# Binder design against bacterial 50S ribosomal protein L29

Target sequence: MIFGFFGKKREQQREERERLRQELTVEKEALSIELELLEKKLNFELESKENDRTTTLSRYPRRIVELRIQIDRIERKLKSLDES

Starting minibinder: SFEEKFISLLKDPKKQKIIVEQIIIALEILKKYVGEGDEKVADELIEFLENVLKNGSLTAEEVYEEIMKKADKFPSKRAKEIFLHVLRRLVAFN

Co-folded model of the target and the binder:
Amino acid sequence: MIFGFFGKKREQQREERERLRQELTVEKEALSIELELLEKKLNFELESKENDRTTTLSRYPRRIVELRIQIDRIERKLKSLDES
Amino acid sequence: SFEEKFISLLKDPKKQKIIVEQIIIALEILKKYVGEGDEKVADELIEFLENVLKNGSLTAEEVYEEIMKKADKFPSKRAKEIFLHVLRRLVAFN
């Protein structure tokens, strides 16, 4: 009985850690997809001679920086989970 | 709410074109991260969304419901979760 209780608690902790890892990985992949999308849109607009680049040049670089910071934070959290 | 904002974007022809085009690009990129069965669902979504851009016969609510219905078809829970995360981020950005 006592052994089964401690074993179940450790299994729950491992399951919680794995769930968190999966959630962080999904979030990182979603951010990476958005980042690639915005970089493609920005590169296309910079190569275009169209008049609409003011919005792209003001919004996209800031969002790209924010995404890179967020991805870096998630990568550090994932590393922390590996080291615990 | 996510649903309310997404539908409001889909009601405006200019905003609908913008977000639908973003979702199509995101789905093409998503295919790099997923398996063959998930890739098929991404292609079905892309075909549906390209038809929305060309045709315009569906209401905003019908477009939203069909996107969510097709997203439920992803064989991988991971692929569905990634796609929904991307959707939430794109809706918030717009």

All complexes were modeled, and the binding outcomes drawn from them are predictions, not measurements.

## 1. H85Y and V86M

The first variant combined H85Y and V86M in binder helix 5, and computed binding fell sharply. In the starting design, both residues had rested against target Ala30, with Val86 also reaching target Ile33. The variant could not be placed reliably on the target. Larger side chains may have crowded this patch, although neither change was tested alone.

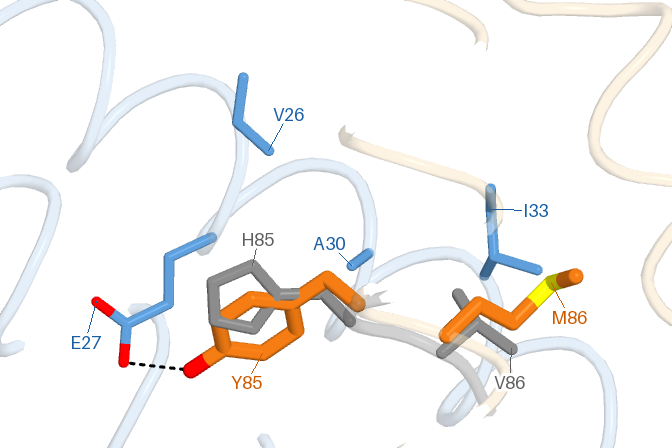
Close-up of H85Y and V86M, with old side chains gray, new ones orange, and target Val26, Glu27, Ala30 and Ile33 blue. These views use one predicted model apiece and draw its polar contacts as dashes; the text goes by what most predictions agree on, which may be fewer bonds.

## 2. L49G and I82V

Together, L49G and I82V were predicted to stabilize the complex. Binder position 49, in helix 3, had no consistent target contact before or after. In helix 5, the smaller Val82 kept the isoleucine's packing against target Val26 and Glu29, while binder Tyr33 lost contact with target Glu29 and Ile33. These contacts did not explain the gain, and neither change could be credited alone. This variant became the parent for subsequent changes.

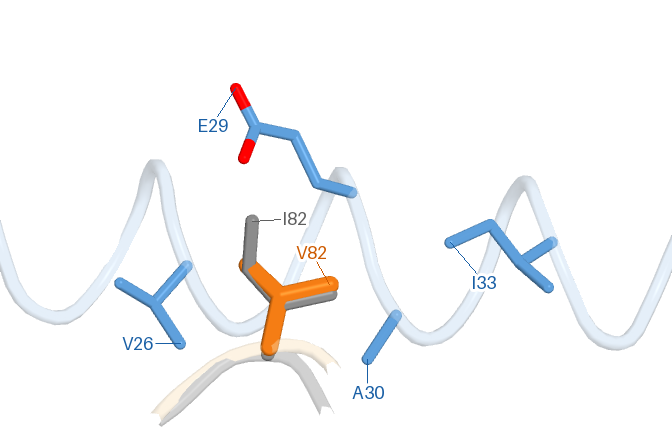
I82V beside target Val26, Glu29, Ala30 and Ile33.

## 3. I29A and R78A

The pair I29A and R78A was predicted to be severely damaging. In the parent, Ile29 of helix 2 lay against target Ile33, Glu36 and Leu37, and Arg78 of helix 5 formed a salt bridge with target Glu29. No dependable binding arrangement emerged for the variant. Alanine probably removed both hydrophobic packing and charge pairing, with the cost of each unresolved.

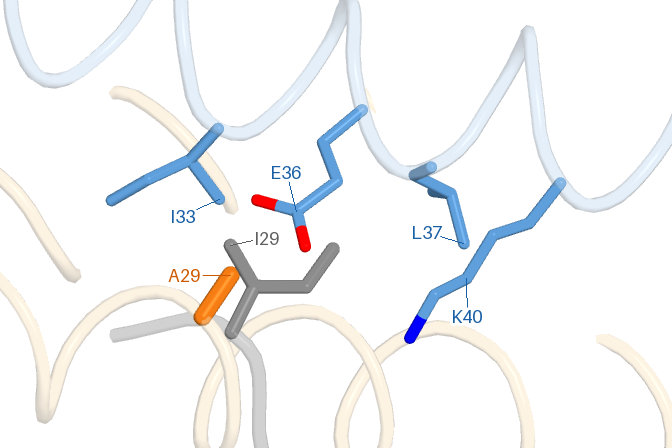
I29A with target Ile33, Glu36, Leu37 and Lys40.

## 4. I29W and V86Y

Computed binding went far down with I29W and V86Y. Binder Ile29 and Val86 had met target Ile33 from separate helices, whereas the variant's position on the target was uncertain. Aromatic rings were plausibly too bulky for one or both sites: added hydrophobic surface helps only where it fits.

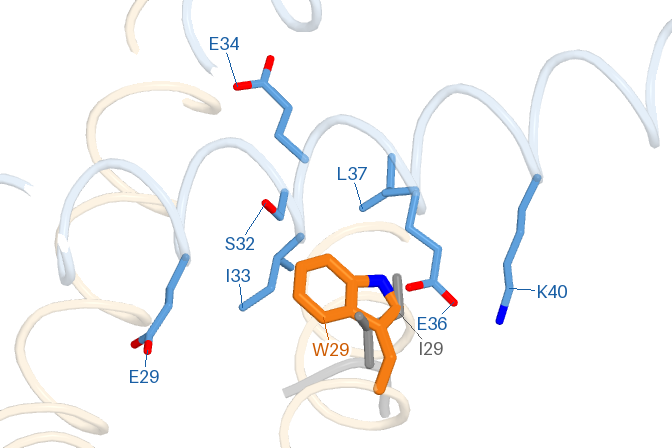
I29W laid onto the parent's pose, near target Ile33, Glu36 and Leu37.

## 5. E39R

E39R left computed binding essentially unchanged. Neither glutamate nor arginine at this helix 3 position made lasting contact with the target, which probably explained why a charge reversal mattered so little. The change was not kept.

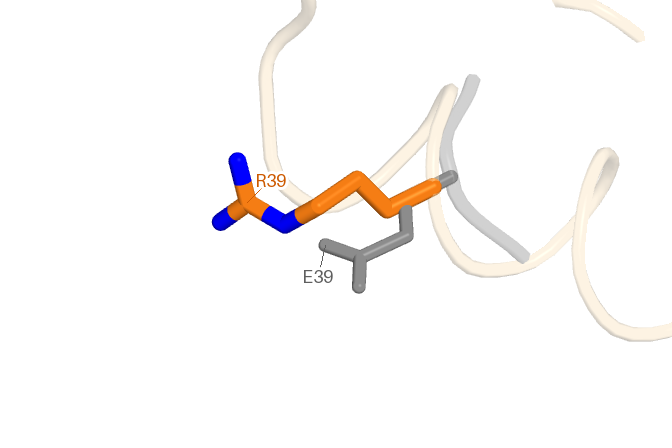
E39R, with no target residue near enough to draw.

## 6. I29L

I29L was predicted to be tolerated, with no clear gain. Leucine covered target Ile33, Glu36 and Leu37 as isoleucine had, suggesting that the site accepted either branching pattern at this size. Binder Tyr33 regained contact with target Glu29 and Ile33, and binder Leu90 with target Leu37, without evident benefit. The parent kept Ile29.

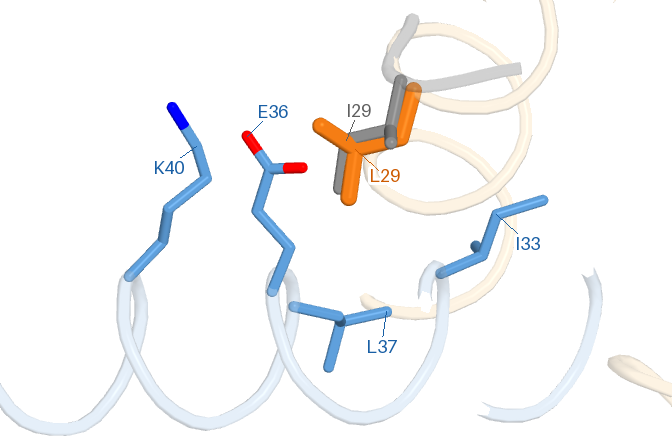
I29L against target Ile33, Glu36, Leu37 and Lys40.

## 7. K32M and R89W

The predicted effect of K32M with R89W was strongly negative. Binder Lys32, in helix 2, had formed a salt bridge with target Glu36 while lying near target Lys40. Binder Arg89, in helix 5, had touched target Leu31 and paired with target Glu34, close to the like charge of target Arg63. The variant gave no trustworthy complex. Lost charge pairing or the bulk of tryptophan could have been responsible.

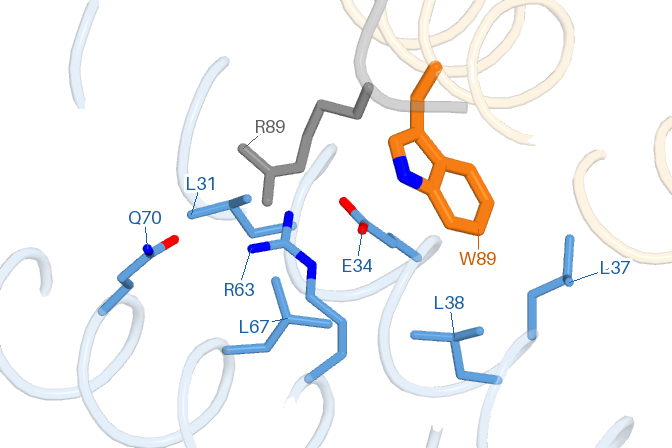
R89W among target residues including Leu31, Glu34 and Arg63.

## 8. V82D

V82D alone was predicted to destabilize the complex greatly. Binder Val82 had sat against target Val26 and Glu29, and with aspartate the binding geometry was unresolved. A carboxylate would likely be costly here, shedding water beside a nonpolar side chain while facing another negative charge. Isoleucine and valine posed neither problem.

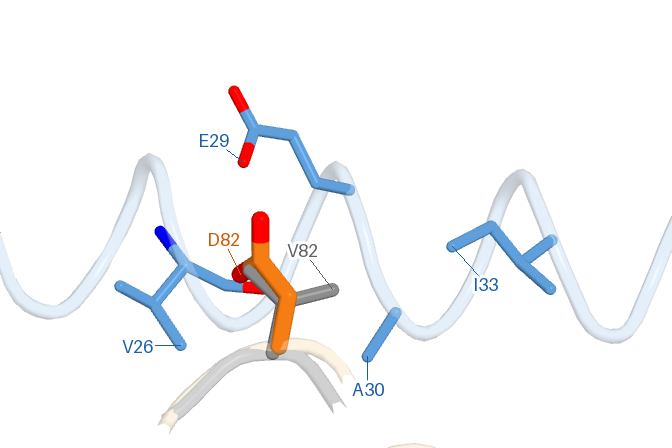
V82D overlaid on the parent's pose, with target Val26, Glu29, Ala30 and Ile33.

## 9. R78E

With R78E, computed binding dropped steeply. The salt bridge from binder Arg78 to target Glu29 gave way to neighboring negative charges. Attraction had apparently become repulsion, and this single change pointed to the importance of charge at position 78 more directly than the earlier alanine pair had.

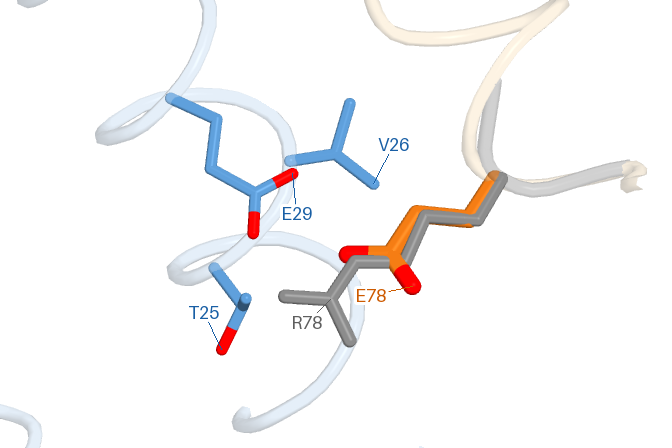
R78E near target Thr25, Val26 and Glu29.

## 10. R89Y

R89Y had a roughly neutral predicted effect. Tyrosine leaned on target Ala30 and Leu31, giving up both the arginine's salt bridge to target Glu34 and its like-charge encounter with target Arg63. Gains and losses may have balanced, so that salt bridge appeared dispensable. The parent stayed the same.

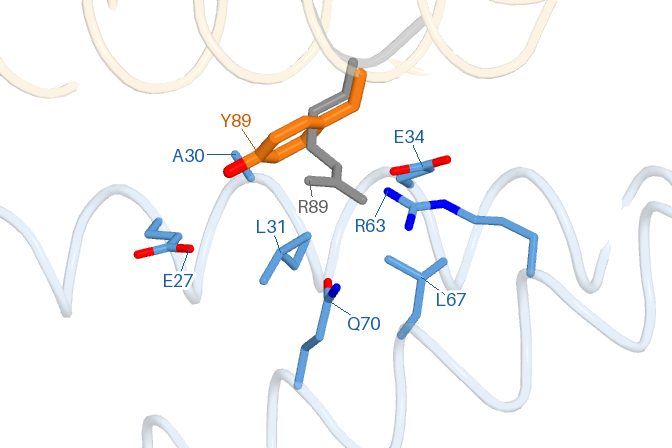
R89Y with nearby target residues including Ala30, Leu31, Glu34 and Arg63.

## 11. R89N

R89N was predicted to be advantageous. Where arginine had packed and formed a salt bridge, asparagine only grazed target Ala30, Leu31, Glu34 and Arg63. Binder His85 also gained contact with target Glu27.

Relief of repulsion from target Arg63 seemed only a partial explanation, since tyrosine had also removed the charge. A small neutral residue may additionally have let the helix settle better than a bulky one could. R89N was carried forward into the new parent.

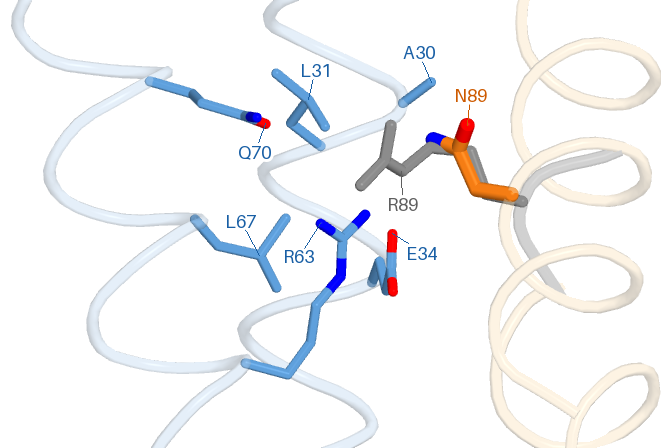
R89N facing target Ala30, Leu31, Glu34 and Arg63.

## 12. E81M

Computed binding held about level with E81M. Both side chains at this helix 5 position touched target Val26, while the variant lost the contact between binder His85 and target Glu27. A more hydrophobic residue offered no apparent net benefit, and Glu81 was retained.

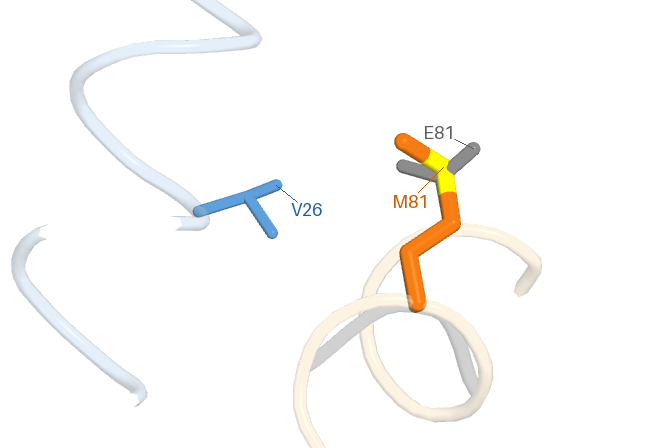
E81M next to target Val26.

## 13. Q22R

Q22R, in binder helix 2, was predicted to be damaging. Arginine preserved the glutamine's contact with target Leu37, but binder Ile25 lost target Lys41, and binder Phe93 no longer packed against target Leu38 and Arg59. The cost may therefore have arisen elsewhere in the interface.

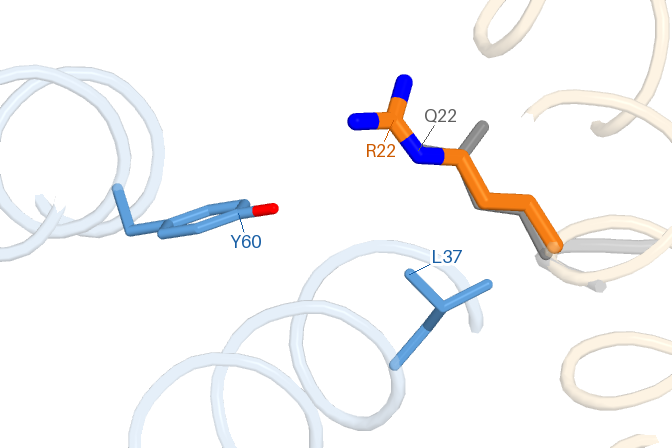
Q22R with target Leu37 and Tyr60.

## 14. Q22K

Q22K sent computed binding down relative to the parent. Lysine also reached target Leu37, and binder Phe93 again lost target Leu38. Positive charge was a possible culprit, but these basic residues could not distinguish adding a charge from removing glutamine.

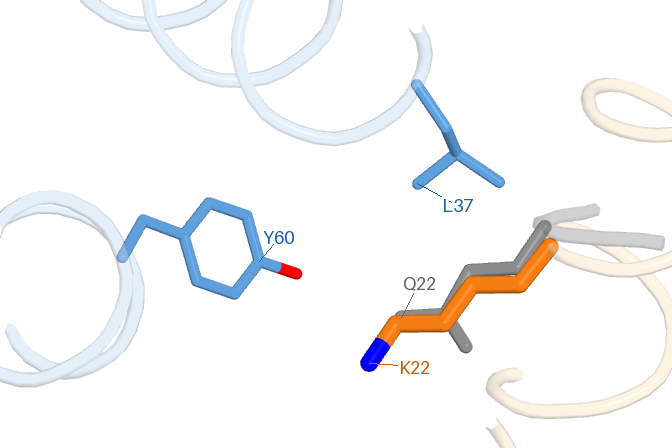
Q22K beside target Leu37 and Tyr60.

## 15. Q22L

For Q22L, the predicted effect was negative. Leucine touched target Lys41 as well as Leu37, yet binder Phe93 once more parted from target Leu38. Because leucine is neutral, charge could not account for all three replacements. Their shared loss suggested that Gln22 helped maintain an arrangement that seated Phe93 well, and the parent kept it.

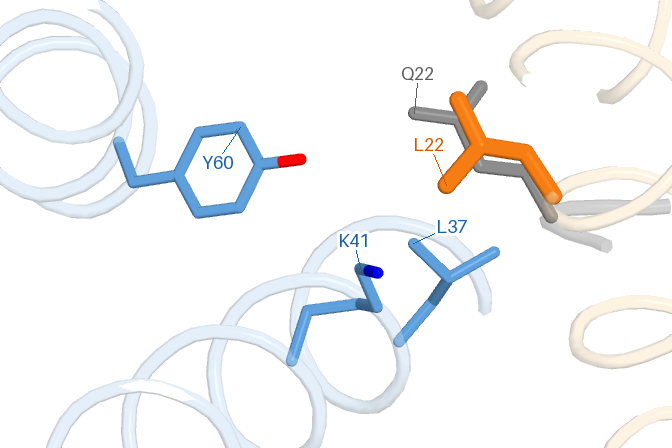
Q22L near target Leu37, Lys41 and Tyr60.

## 16. R78D and F93A

Combining R78D and F93A was predicted to destabilize the complex severely. Binder Phe93, in helix 5, had nestled against target Leu38, Arg59, Tyr60 and Arg63, with a backbone hydrogen bond to Arg59, while binder Arg78 had paired with target Glu29. Modeling found no convincing placement for the variant. Losing the ring plausibly hurt, but an acid at position 78 had already been very damaging in the R78E prediction, so the share due to F93A remained unknown.

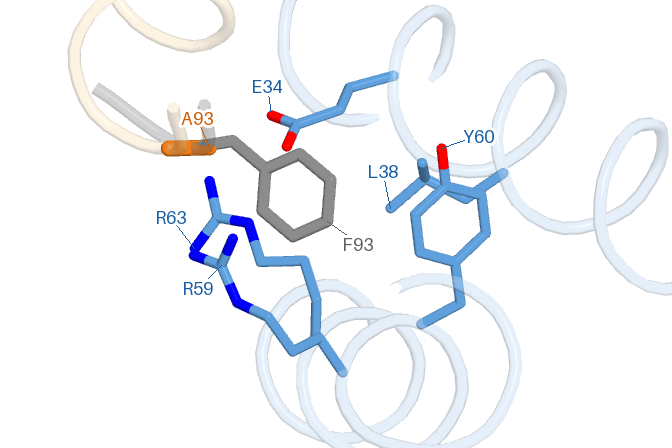
F93A superposed on the parent's pose, with target Glu34, Leu38, Arg59, Tyr60 and Arg63.

## The final design and what the target favored

The best design was variant 11, carrying L49G, I82V and R89N, with computed binding far above that of the start.

Final sequence: SFEEKFISLLKDPKKQKIIVEQIIIALEILKKYVGEGDEKVADELIEFGENVLKNGSLTAEEVYEEIMKKADKFPSKRAKEVFLHVLRNLVAFN

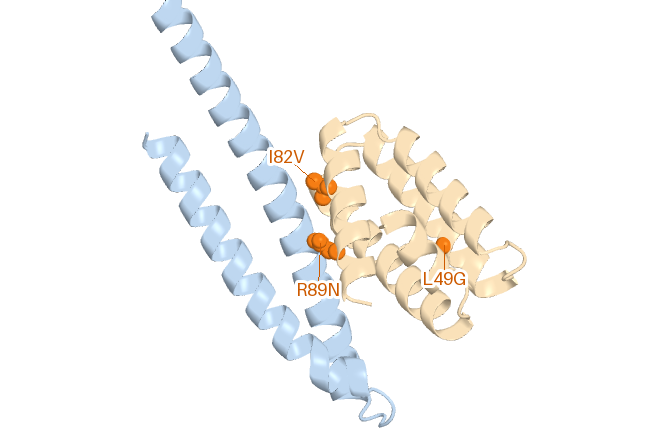
The whole final complex, with the target pale blue, the binder pale orange and side chains that differ from the start as orange spheres.

The predictions favored a compact hydrophobic center formed by binder helices 2 and 5, covering target Val26, Ala30, Ile33 and Leu37. Binder position 29 accepted isoleucine or leucine, and position 82 valine or isoleucine. Binder Ile25, Leu30, His85 and Val86 added packing, and Phe93 lay by target Leu38 and Tyr60, although their individual contributions were not isolated.

Around that center, the predictions favored binder Arg78 opposite target Glu29, glutamine at position 22, and the small, neutral asparagine at position 89. The best design also retained Lys32 opposite target Glu36. The predictions argued against acids at binder positions 78 and 82 and, less certainly because the changes came in pairs, against bulkier residues at positions 29, 85 and 86.